User: The target is a DUF4189 domain-containing protein from Dyella.

Target sequence: MNKNMIKWIIGATLLLVTTLTHAQAGPCPPGMSEYPGSNGIPSCGPLRSDYEQPKGYWADQWAAVARSNNGTDGFALDQPNEETAKQASLENCTVMGGTQCAVEVTYKNTCIAVAKGVDEAGQAHSTISTAGTPRGAMKEALKTCKKTSEKHSCQLSGIACGLPKWVSY

Starting minibinder sequence: DDELEEILEALQELIDSDPDNKEILEKLLKRLKSAVKEKDWDAVIYALSQLASLFSSLSPEQKEAFFNALQKIVEEED

Co-folded model of the target and the binder:
């Protein structure tokens, strides 16, 4: 793998962060404050002191895993939507040397962990698990992998989180 | 105990063997050391997930050492 390609991937990731537009979701009129609404629909109301106003909101973030037919996985983390997570995971799978990469899973607001081992028949086996924390996902992936791989070491092979992001006004 | 410090030193050696990415990896290692000292394992693992984008620059030996250290941390709490 060419080290210049890694620098391009890092640069592309940074550009994605800088090119994310501050999409307007219906700002309040002048002289009003935005309040958290039920069911994710914000409301507008009278101006309040800063200590009583929400200073932002929690935005969804996505993670994804792409798998190849040659054993390489690609991971995407902290993506703003499902489609960008899919595309980033496929790109990363390809950059890492994967062939015939395809998206295996996408999830929002969770962590995805992958553990690998061999099953009772000696065939390569992998387990994908999710949890609300990185450690929880990794523990669950190892636990599930060990159920099918008693005589062989299970090994963590990947972790990707898409956890909610605080967005300040 | 110094067991966690040995893991961090192994990660530093891994980072030193990749001069093209050394600066970025050292920033991540500094964040890792702080999170380990505070025993914030989720912060440790979350920061390490950012290293996943750099795995193509790591040798197979470096990748193995990396995930072995992670697995050791996760399994030790059980």
């Amino acid at each position: 793998m060419n080290k210049n390609m890694i620098k391009w991937i890092i640069g592309a990731t940074l550009l994605l962060v800088t090119t994310l537009t501050h999409a307007q979701a219906g700002p309040c009129p002048p002289g009003m404050s935005e309040y958290p609404g039920s069911n994710g629909i914000p409301s507008c109301g009278p101006l309040r002191s800063d200590y009583e106003q929400p200073k932002g909101y929690w935005a969804d973030q996505w993670a994804a895993v792409a798998r190849s037919n040659n054993g390489t996985d690609g991971f995407a983390l902290d993506q703003p939507n499902e489609e960008t997570a899919k595309q980033a995971s496929l790109e990363n799978c390809t950059v890492m040397g994967g062939t015939q990469c395809a998206v295996e899973v996408t999830y929002k607001n969770t962590c995805i962990a992958v553990a690998k081992g061999v099953d009772e028949a000696g065939q390569a086996h992998s387990t994908i698990s999710t949890a609300g924390t990185p450690r929880g996902a990794m523990k669950e992936a190892l636990k599930t992998c060990k159920k099918t791989s008693e005589k062989h070491s299970c090994q963590l092979s990947g972790i990707a989180c898409g956890l909610p992001k605080w967005v300040s006004y | 105990d110094d067991e966690l410090e040995e893991i961090l030193e192994a990660l530093q050696e891994l980072i030193d063997s990749d001069p093209d990415n050394k600066e970025i990896l050292e920033k991540l290692l500094k964040r890792l050391k702080s999170a380990v000292k505070e025993k914030d394992w989720d912060a440790v693992i979350y920061a390490l997930s950012q290293l996943a984008s750099l795995f193509s620059s790591l040798s197979p030996e470096q990748k193995e050492a990396f995930f072995n250290a992670l697995q050791k941390i996760v399994e030790e709490e059980d």

All structures and effects on binding here are computed predictions, not measurements.

For the first round, could you tell me whether the binder mutations A52M, S56G and K63R improve affinity?

Model: Yes, predicted affinity improves, and this variant becomes the current lead. The starting design has no reliable placement on the target, but this one does. Binder R63 in helix 4 rests against target M96, loop residue G56 grazes the same methionine, and M52 makes no lasting contact. The mutations arrive together, so none can take the credit alone.

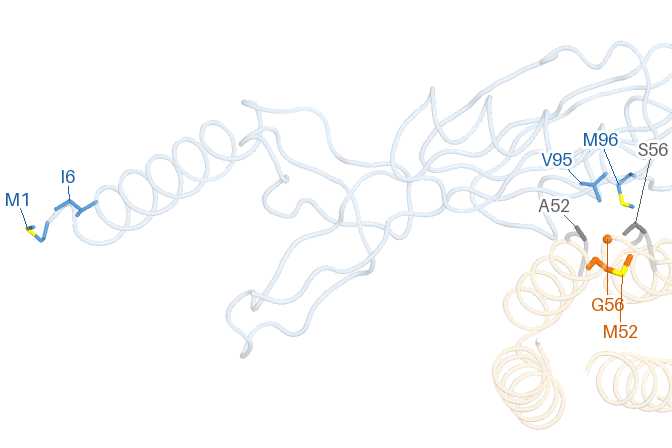
S56G and A52M with target V95 and M96, showing old side chains in gray, new ones in orange and target residues in blue. Throughout, dashed lines are the polar contacts of just the one model drawn; the text goes by what most predictions agree on, which may be fewer bonds.

User: Would adding E64W, F67D and N68V make binding worse or better?

Model: Worse, by prediction. In the current lead's helix 4, F67 lies across target strand residues L156 to I159, while binder E64 and N68 only brush target Q155. The variant cannot be placed with confidence. Putting a charge where an aromatic ring covers the strand is a plausible cause.

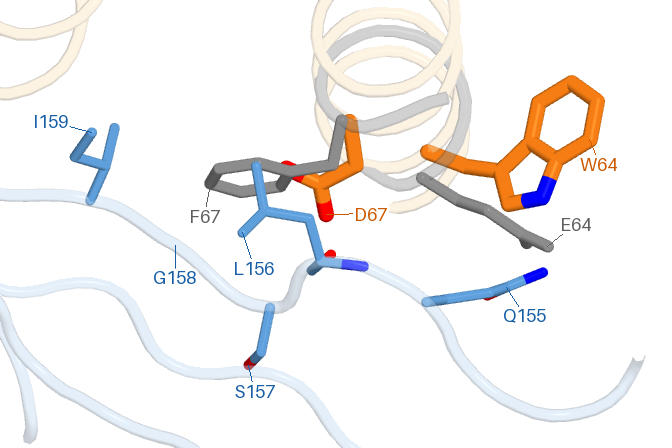
F67D and E64W with target Q155 to I159.

User: Classify D42L with E64W and F67L as affinity-enhancing, affinity-reducing or neutral.

Model: Strongly affinity-reducing, as modelled. Binder D42 in helix 3 sits against target T133 and P134, and forms both a salt bridge and a backbone hydrogen bond with target R135. A leucine side chain can make neither bond. The binder also gives up its F67 ring, and no clear binding mode remains.

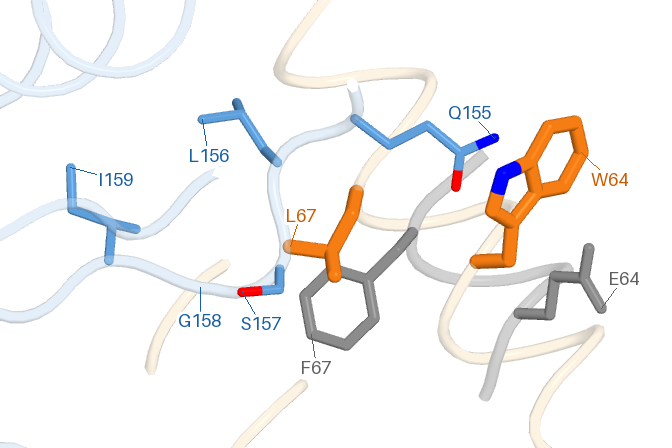
F67L and E64W beside target Q155 to I159.

User: Would S49R with Q71N be a stronger or a weaker candidate?

Model: Much weaker, the predictions suggest. Binder Q71 in helix 4 touches target L142 and L156 and hydrogen-bonds to the target backbone at C154 and L156. The shorter asparagine may not reach. Binder S49 in helix 3 skims target L77 and I159, where a bulky, charged arginine may fit poorly. The variant's placement is too uncertain to tell.

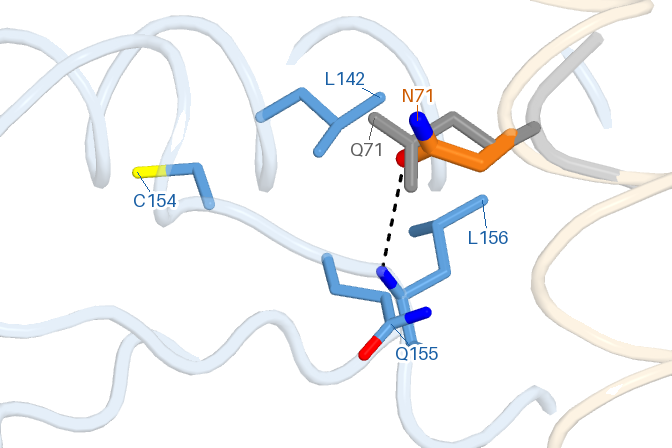
Q71N with target L142 and C154 to L156.

User: Can you tell me whether S49G with F67K improves affinity?

Model: No, predicted affinity is about steady, so the current lead stays. Binder G49 keeps serine's light touch on target L77 and I159, but K67 retains only target S157 from phenylalanine's strand contacts. The binder shifts: its S53 backbone gains a hydrogen bond to target N92, and its D42 leaves target T133. Gains and losses may cancel.

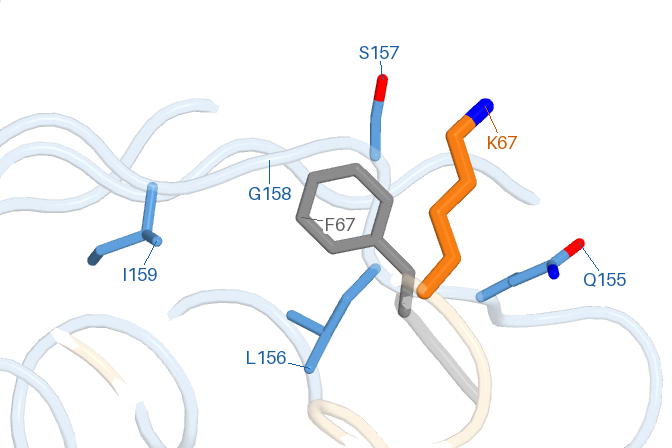
F67K with target Q155 to I159.

User: Hypothetically, would S49T with Q71I make binding worse or better?

Model: Worse, as computed, with no dependable placement. Isoleucine could suit target L142 and L156, but it cannot replace binder Q71's hydrogen bonds to the target backbone. Threonine also adds a branch near target L77 and I159, so either mutation may contribute.

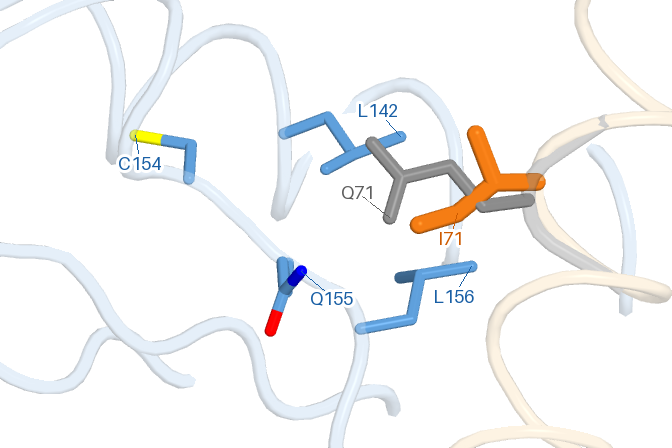
Q71I laid onto the current lead's pose, with target L142 and C154 to L156.

User: How would you classify V74I with E75W: enhancing, reducing or neutral?

Model: Neutral for predicted affinity, and neither is kept. In helix 4, binder I74 retains valine's contacts with target M138 and K139 and adds R135. Binder W75 leans on target K146, replacing glutamate's salt bridge, and binder Q71 stops packing against target L156. The extra bulk seems merely to trade contacts.

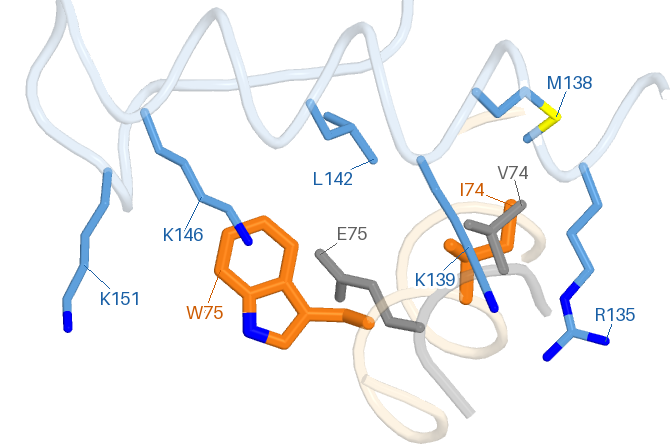
V74I and E75W with target R135, M138, K139 and K146.

User: Is Q71K with E77I a stronger or a weaker candidate?

Model: Weaker, it seems from the prediction, which finds no settled arrangement. Lysine lacks the amide that lets binder Q71 both donate and accept hydrogen bonds at the target backbone. Binder E77 in helix 4 lies against target R135, and isoleucine removes a negative charge that probably suits that arginine.

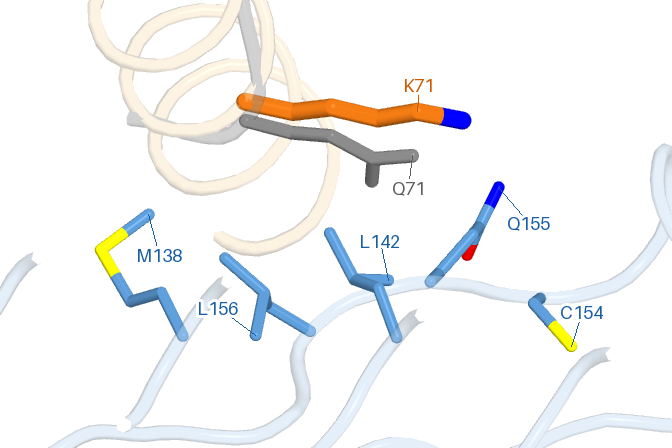
Q71K with target M138, L142, C154 and L156.

User: Could you tell me whether S53V with E77I improves affinity?

Model: No, predicted affinity drops, and the binder's position becomes uncertain. Its S53 in helix 3 contacts target L77, a reasonable neighbour for valine, so that contact does not explain the drop. E77I again removes the charge beside target R135, but this round does not isolate it.

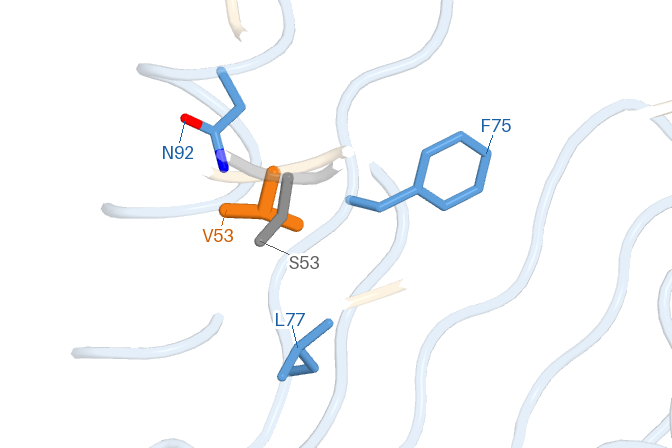
S53V with target F75, L77 and N92.

User: Would I45V with Q71L make binding worse or better?

Model: Far worse, as modelled, leaving no trustworthy placement. Binder I45 in helix 3 nestles against target P134, R135 and M138, and the smaller valine may underfill that patch. Leucine, meanwhile, cannot supply binder Q71's hydrogen bonds.

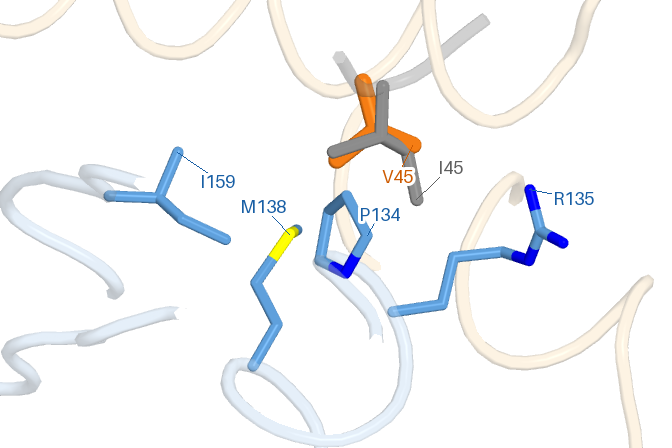
I45V with target P134, R135, M138 and I159.

User: Classify D42V with L70I as enhancing, reducing or neutral.

Model: Strongly reducing for predicted affinity, with the binding mode unresolved. Valine removes the carboxylate that pairs binder D42 with target R135, a likely cost. Binder L70 in helix 4 touches target M138, and isoleucine's different branching could also alter that fit.

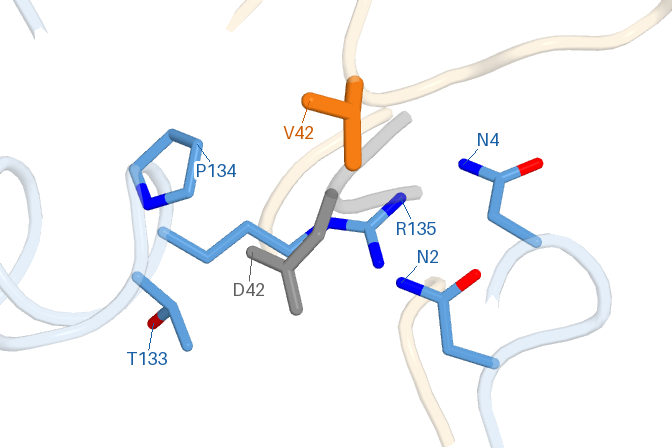
D42V with target T133, P134 and R135.

User: Would D42W, N68Q and E77D give a stronger or a weaker candidate?

Model: Weaker, by prediction, and without a convincing placement. Tryptophan also forfeits binder D42's salt bridge to target R135, while E77D shortens another side chain touching that arginine. N68Q lengthens one that only grazes target Q155. Disruption around target R135 is a reasonable explanation.

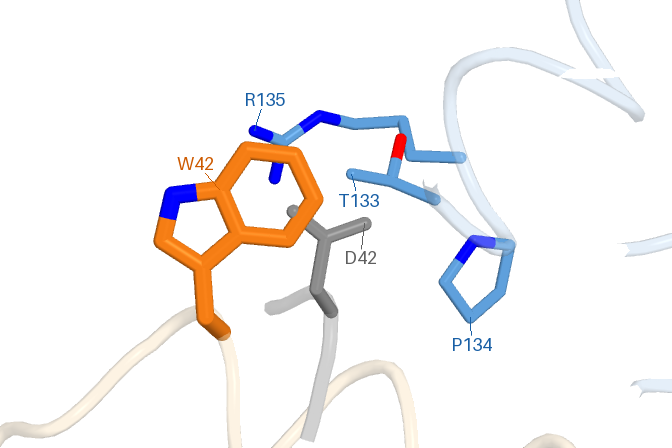
D42W laid onto the current lead's pose, with target T133, P134 and R135.

User: Can you tell me whether S49G with L70I improves affinity?

Model: Yes, predicted affinity improves, and both mutations join the current lead. Binder G49 still skims target L77 and I159, and binder I70 meets target M138 as leucine does, while binder D42 loses its contact with target T133. These contacts do not explain the gain. The result does suggest that D42V is the more damaging half of the earlier pairing with L70I.

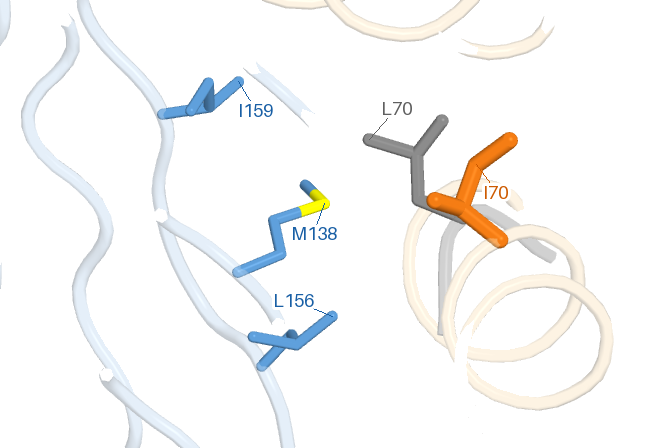
L70I with target M138, L156 and I159.

User: Hypothetically, would I45L with S53V make binding worse or better?

Model: Far better, as computed, making this the current lead. Binder L45 keeps target P134, R135 and M138 but lets go of I159. Binder V53 exchanges a backbone hydrogen bond to target N92 for packing against target F75 and L77, a nonpolar patch that plausibly suits valine.

The binder also shifts. Its Q50 meets target L77, its P60 meets target M96, and its E64 forms a salt bridge with target K116. Its F67 and I70 leave target M138, and its Q71 loses the hydrogen bond to target C154. The gain may come from this overall reseating, and cannot be assigned to either mutation alone.

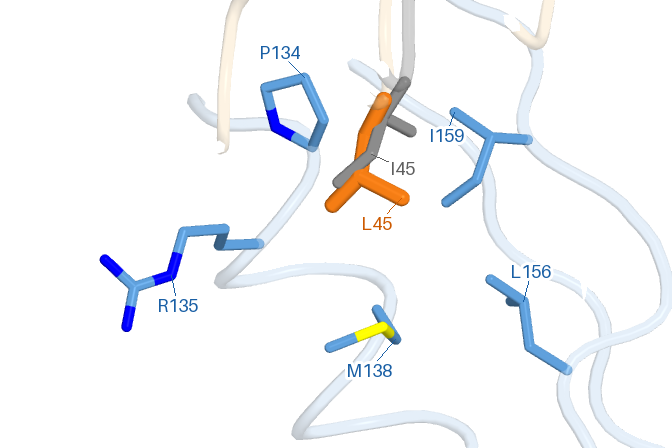
I45L with target P134, R135, M138 and I159.

User: Classify K37R with F67M and D78E as enhancing, reducing or neutral.

Model: Strongly reducing for predicted affinity, so the current lead stands. Binder M67 keeps target L156 to G158 but loses I159. At the binder's tail, D78 forms salt bridges with target R135 and K139, whereas E78 holds only K139. Binder position 37 in helix 2 has no stable target contact either way. The binder moves, separating its W41 from target R135, its P60 from target M96 and its E64 from target K116, which may explain the size of the drop.

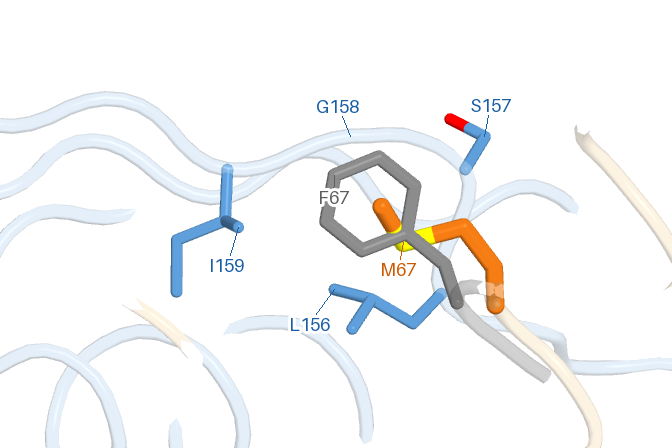
F67M with target L156 to I159.

User: Which design is best overall, and what does this target want from a binder?

Model: The best carries I45L, S49G, A52M, S53V, S56G, K63R and L70I. It has a confidently modelled interface and is predicted to bind far better than the start.

Its sequence: DDELEEILEALQELIDSDPDNKEILEKLLKRLKSAVKEKDWDAVLYALGQLMVLFGSLSPEQREAFFNAIQKIVEEED

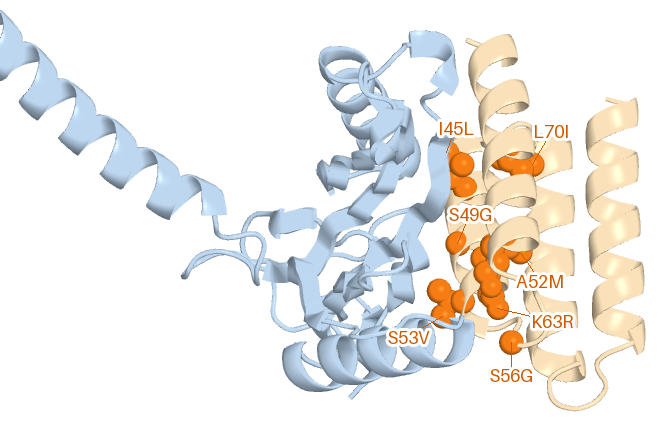
The whole final complex, with the target pale blue, the binder pale orange and side chains that differ from the start as orange spheres.

The predictions favor an interface carried by binder helices 3 and 4. Nonpolar side chains provide much of the packing: binder L45 against target P134 and M138, binder V53 against target F75 and L77, and binder F67 across target L156 to I159. Binder Y46 covers target C161 and L163 and hydrogen-bonds to the target's D78, while binder P60 and R63 meet target M96.

They also favor acidic partners for the target's basic residues: binder D42 near target R135, binder D78 with target R135 and K139, and binder E64 with target K116. Binder W41 and V74 add packing around target R135, and binder Q71 offers an amide to the backbone of target L156.

The predictions argue against hydrophobic replacements for binder D42, replacing its Q71 or E77, and enlarging its position 49. No variant lacking binder F67 improves, although lysine is tolerated alongside S49G. All these preferences are inferred from combined mutations, and context matters: S53V and L70I each appear in a losing variant as well as in the best design.